# Side-chain changes in a minibinder against a bacterial DUF1737 protein

The target is a bacterial DUF1737 domain-containing protein, and the sequence used here may be just one domain of it. The binder is an 89-residue minibinder.

Target sequence: MKGYRFITSDDTSEFCHRVTEAISNGWKLYGEPKMTFDKKRGVMRCAQAVIKNSPQKKYSKKMKLSSI

Starting design: GNEEENGLLYEADAELFLQHLIPKPMPPEDGANAVMSHFDGPLTEADARALRRFIRAMDREVRRAGVSRRERRLWRRIRRRLRRRLREM

The site is a face of the target's strands, including Tyr4, Arg5, Phe6, Thr8, Lys34 to Thr36, Asp38, Arg45 to Ala47 and Ala49, bordered by loop residues Tyr30, Lys40 and Arg41. The binder meets it with helices 2 and 3 and the neighbouring loops.

All structures and all shifts in binding described here are computed, and none has been checked by measurement. Each candidate makes one change to the working design, the best so far, and is compared with it.

## 1. p.Lys24Asn

The change p.Lys24Asn gives a predicted gain. Binder position 24 lies in the loop between helices 2 and 3, and both side chains rest against target Tyr30. Elsewhere, binder Leu16 picks up target Phe6, and binder Ser37 picks up target Arg5. A shorter, neutral side chain may let the binder settle better on a site rich in positive charge. Asn24 joins the working design.

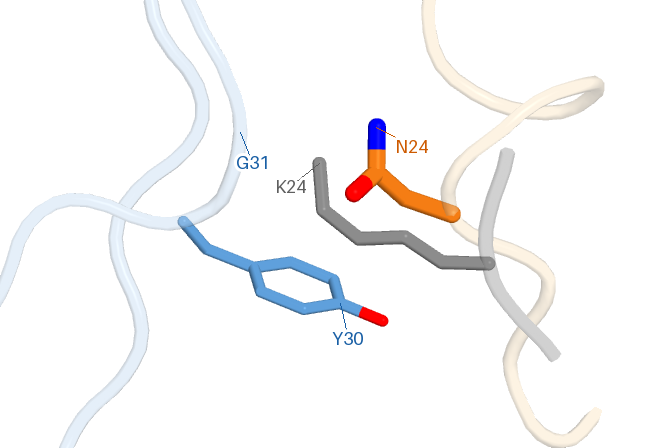
Binder p.Lys24Asn near target Tyr30 and Gly31, with the old side chain gray, the new one orange and target residues blue. The close-ups each come from a single predicted structure, whose polar contacts are dashed; the text goes by what most predictions agree on, which may be fewer bonds.

## 2. p.Tyr10Thr

With p.Tyr10Thr, predicted binding stays about level. The tyrosine, in the loop before helix 2, lies against target Arg41 and Arg45, whereas threonine only grazes these and Asp38. Binder Ala12 and Asp13 gain packing with Arg45, which may offset the missing ring. The working design keeps Tyr10.

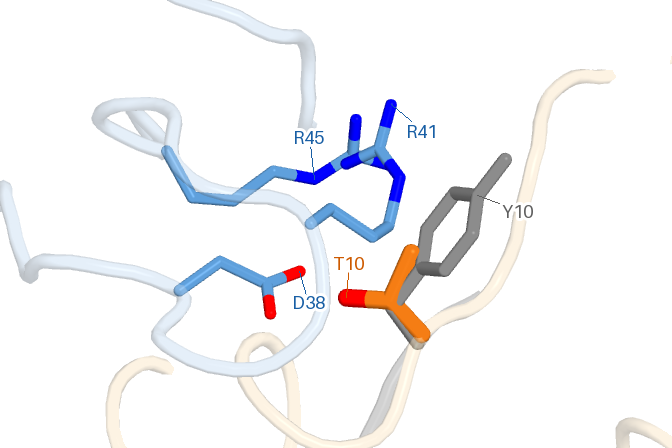
Binder p.Tyr10Thr beside target Asp38, Arg41 and Arg45.

## 3. p.Val35Ile

The calculation favors p.Val35Ile. Valine at this helix 3 position has no consistent contact with the target, while isoleucine just reaches target Phe6. The extra carbon may extend the hydrophobic cover around that ring, though so light a touch is an incomplete explanation. Ile35 is carried forward.

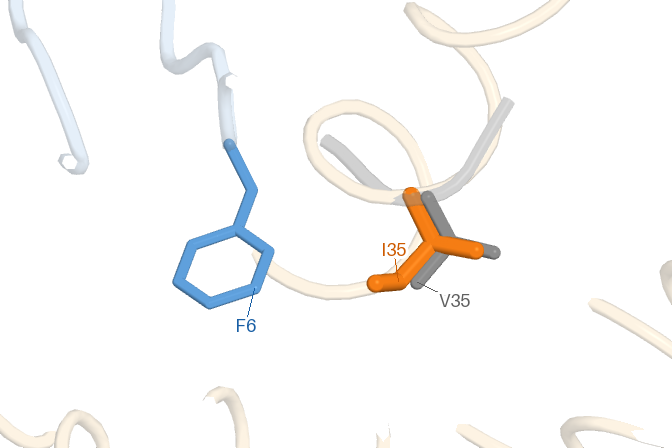
Binder p.Val35Ile next to target Phe6.

## 4. p.Gln19Glu

The change p.Gln19Glu is predicted to be harmless, with no clear benefit. Gln19, on binder helix 2, leans on target Lys34. Glutamate could in principle pair with that lysine, but it makes only faint contact and no salt bridge appears. Gln19 stays.

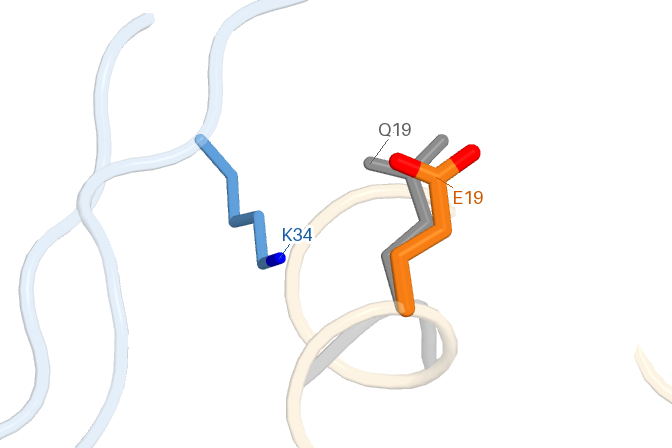
Binder p.Gln19Glu next to target Lys34.

## 5. p.His20Ala

Next, p.His20Ala is expected to help. In the working design, this helix 2 histidine contacts target Tyr30 and Ala49. Alanine gives up both and only brushes target Phe6 and Lys34, while binder Pro27 gains contact with target Tyr4. Removing a bulky polar ring may let the adjoining loop sit more snugly, and alanine also suits a helix. The working design now carries Asn24, Ile35 and Ala20.

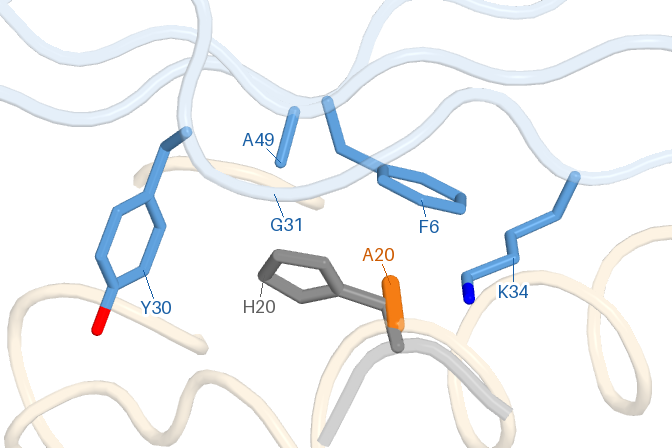
Binder p.His20Ala among target Phe6, Tyr30, Gly31, Lys34 and Ala49.

## 6. p.Met26Leu

For p.Met26Leu, the result is a predicted loss. From the loop between helices 2 and 3, methionine touches both target Tyr4 and Tyr30, but leucine reaches only Tyr4. Binder His38 also loses its packing with target Thr8. A long, flexible side chain probably spans the tyrosines better than a shorter, branched one. Met26 is retained.

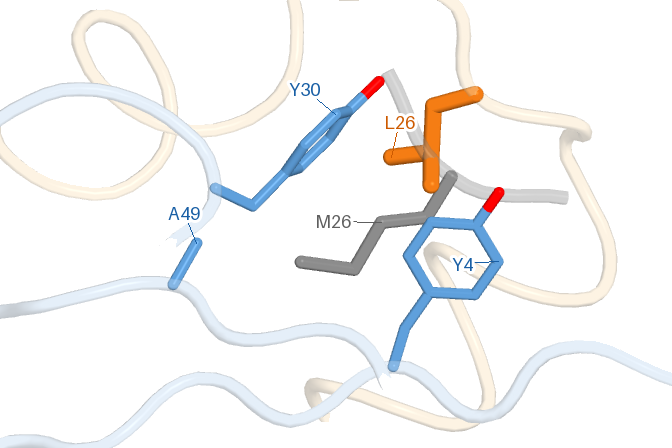
Binder p.Met26Leu with target Tyr4, Tyr30 and Ala49.

## 7. p.Ala34Arg

The change p.Ala34Arg is strongly disfavored by the calculation. Ala34, on binder helix 3, sits against target Tyr4 and Arg5. With arginine, the binder cannot be placed reliably, so its new contacts are unknown. The likely problem is bulk where the helix approaches the strand, perhaps worsened by repulsion from Arg5. The change is dropped.

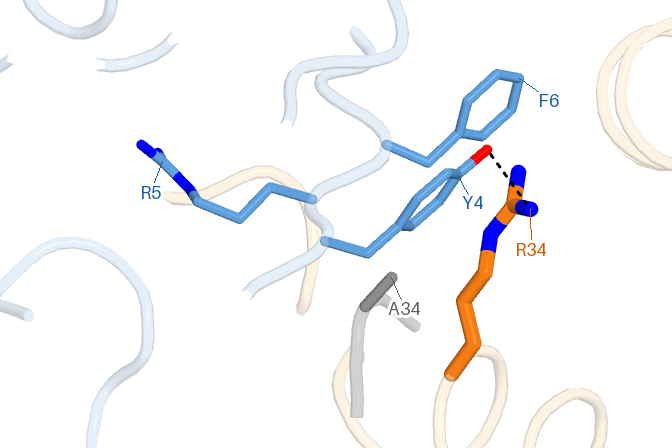
Binder p.Ala34Arg facing target Tyr4, Arg5 and Phe6.

## 8. p.Glu11Tyr

A large predicted loss follows p.Glu11Tyr. Glu11, early in binder helix 2, forms a salt bridge with target Lys40. Tyrosine still lies against the lysine but has no negative charge to offer. This suggests that the charge pairing matters more here than contact alone. The working design keeps Glu11.

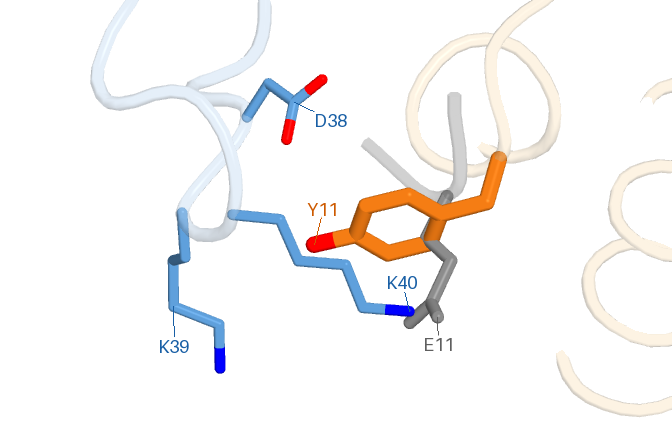
Binder p.Glu11Tyr near target Asp38, Lys39 and Lys40.

## 9. p.Leu8Ile

The calculation is essentially indifferent to p.Leu8Ile. Leucine, in the loop before helix 2, has marginal contact with target Thr8 and Arg45. With isoleucine, a backbone hydrogen bond links this position to Arg45, while binder His38 loses its packing with Thr8. These effects may cancel, or both may be minor. Leu8 stays.

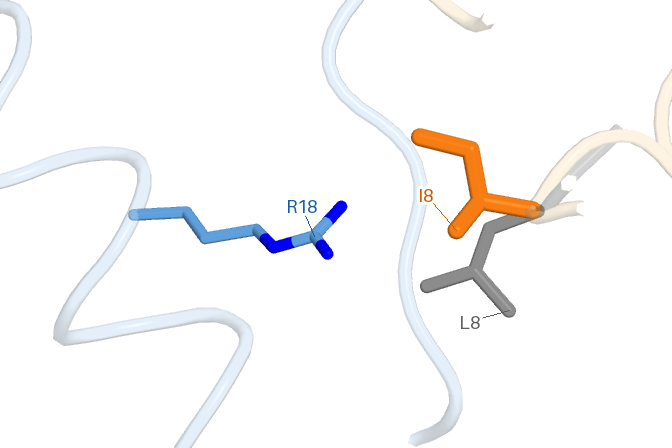
Binder p.Leu8Ile, shown with target Arg18.

## 10. p.Asn33His

The change p.Asn33His is predicted to be harmful. Neither side chain at this helix 3 position makes lasting contact with the target, so direct contacts do not explain the result. Binder Met26 does lose target Tyr30, which may point to an indirect disturbance of the loop. Asn33 is retained.

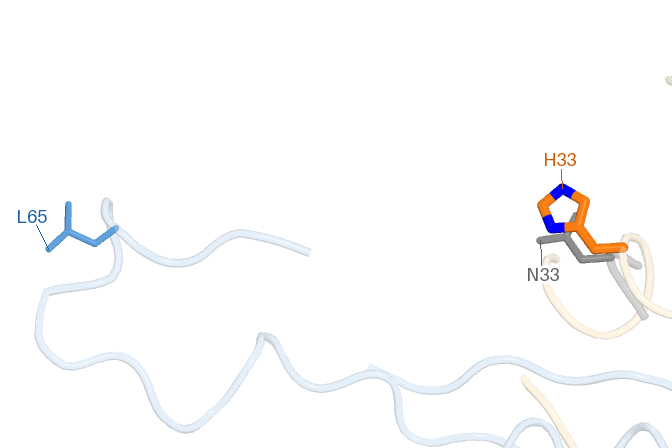
Binder p.Asn33His, shown with target Leu65.

## 11. p.Phe17Tyr

The calculation heavily disfavors p.Phe17Tyr. Both rings, on binder helix 2, meet target Phe6, and with tyrosine, binder Leu16 touches it too. However, binder Met26, Pro27 and His38 lose their packing with target Tyr30, Tyr4 and Thr8, respectively. The added hydroxyl may be hard to fit into this hydrophobic patch, shifting the binder. Phe17 stays.

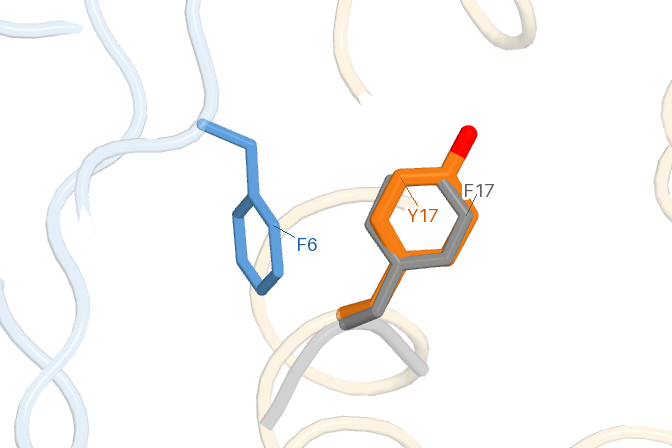
Binder p.Phe17Tyr against target Phe6.

## 12. p.Ala34Gln

The change p.Ala34Gln is expected to hurt badly. Glutamine keeps alanine's contacts with target Tyr4 and Arg5 and adds Phe6, but binder Asp13 and His38 both lose their packing with target Thr8. Since neutral glutamine and charged arginine each bring a large predicted loss, size is the likelier shared cause. A long side chain may prop helix 3 away from the strand. Ala34 remains.

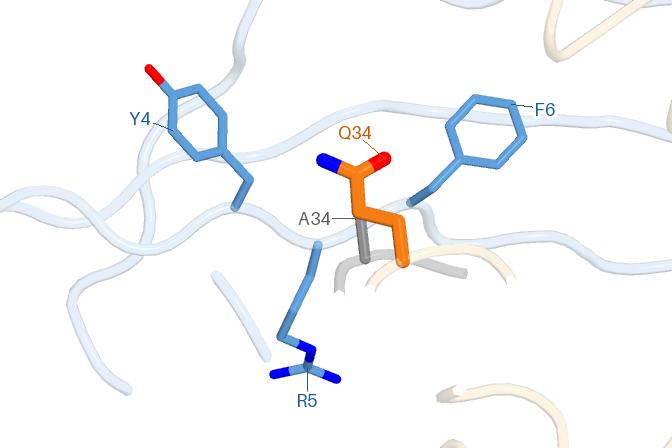
Binder p.Ala34Gln facing target Tyr4, Arg5 and Phe6.

## 13. p.Tyr10Met

Little predicted difference comes from p.Tyr10Met. Methionine takes over the tyrosine's contacts with target Arg41 and Arg45, while binder Asp13 gains a hydrogen bond to target Thr8 and packing with Arg45. Together with the threonine result, this suggests that the loop position does not need an aromatic ring. Tyr10 stays in the working design.

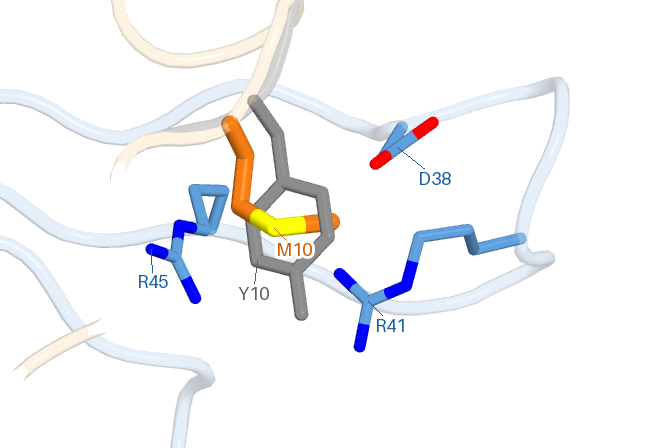
Binder p.Tyr10Met beside target Asp38, Arg41 and Arg45.

## 14. p.Leu16Phe

With p.Leu16Phe comes a large predicted loss. Leu16, on binder helix 2, nestles among target Lys34, Met35, Thr36, Arg45, Cys46 and Ala47. The phenylalanine variant has no trustworthy modelled placement. Leucine probably fills this spot on the strands already, leaving too little room for a rigid ring. Leu16 is retained.

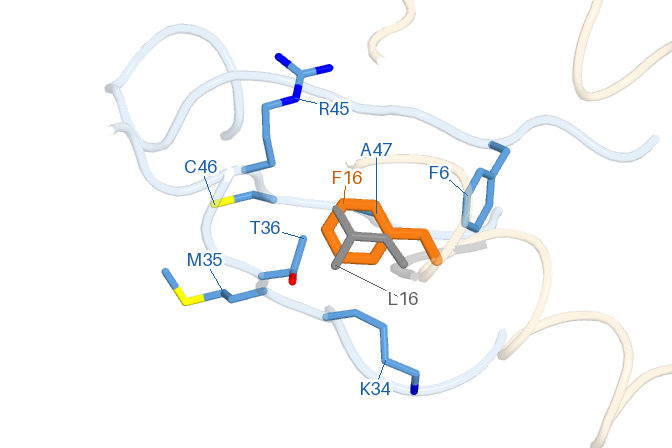
Binder p.Leu16Phe among target Phe6, Lys34, Met35, Thr36, Arg45, Cys46 and Ala47.

## 15. p.Pro25Val

The change p.Pro25Val is predicted to be very harmful. The proline, in the loop between helices 2 and 3, makes a backbone hydrogen bond with target Tyr30. Valine loses it and only skims target Tyr4. Binder Leu21 gains Tyr4, but binder Met26 loses Tyr30 and Pro27 loses Tyr4. Proline restricts the backbone, so it probably holds the loop in a shape that meets both tyrosines. Pro25 stays.

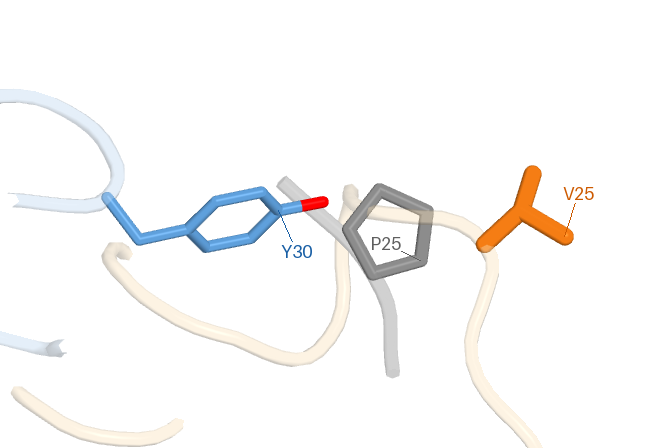
Binder p.Pro25Val near target Tyr30.

## 16. p.Gln19His

The change p.Gln19His is predicted to be about neutral. Like glutamate, histidine at this helix 2 position has only slight contact with target Lys34, which suggests that glutamine's closer contact contributes little. Binder His38 again loses its packing with target Thr8, so that loss alone need not signal harm. The working design keeps Gln19.

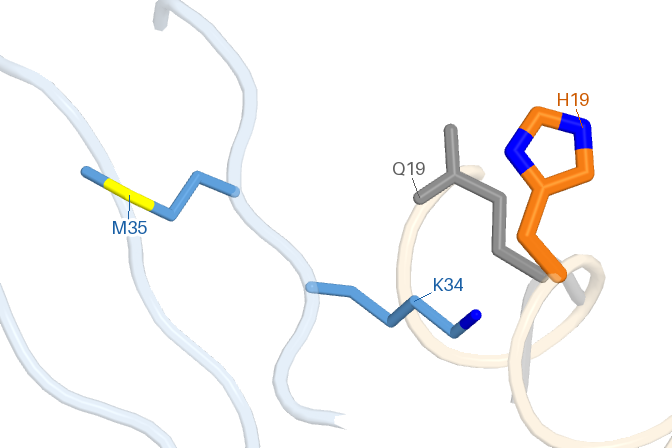
Binder p.Gln19His near target Lys34 and Met35.

## What this target wants from a binder

The best design combines p.Lys24Asn, p.Val35Ile and p.His20Ala. It shows a large predicted gain over the start, and its interface is modelled with confidence.

Final design: GNEEENGLLYEADAELFLQALIPNPMPPEDGANAIMSHFDGPLTEADARALRRFIRAMDREVRRAGVSRRERRLWRRIRRRLRRRLREM

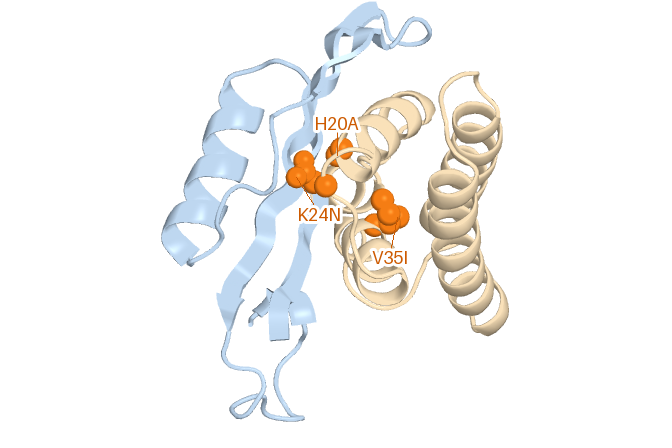
The final complex, with the target pale blue, the binder pale orange and the side chains that differ from the start as orange spheres.

The predictions favor a closely fitted hydrophobic centre: binder Leu16 on the strands around target Met35 and Ala47, with binder Phe17 and Ile35 by target Phe6. They favor alanine at binder position 34, against target Tyr4 and Arg5, and at position 20. In the loop, they favor neutral Asn24, rigid Pro25 and long, flexible Met26 beside target Tyr30, with Met26 also reaching Tyr4. At the edge, they favor acidic binder Glu11 opposite target Lys40.

The modelled interface also includes a salt bridge from binder Asp13 to target Arg45, and hydrogen bonds from binder Glu15 to target Thr36 and from binder His38 to the target's Phe6 backbone. These binder positions are not varied, so their importance is untested. Positions 8, 10 and 19 tolerate the alternatives tried, with no clear predicted gain.

The predictions argue against extra bulk at binder positions 16 and 34, a hydroxyl on the ring at 17, and trading away the charge at 11 or the proline at 25. Leucine at 26 and histidine at 33 are also disfavored, though less severely.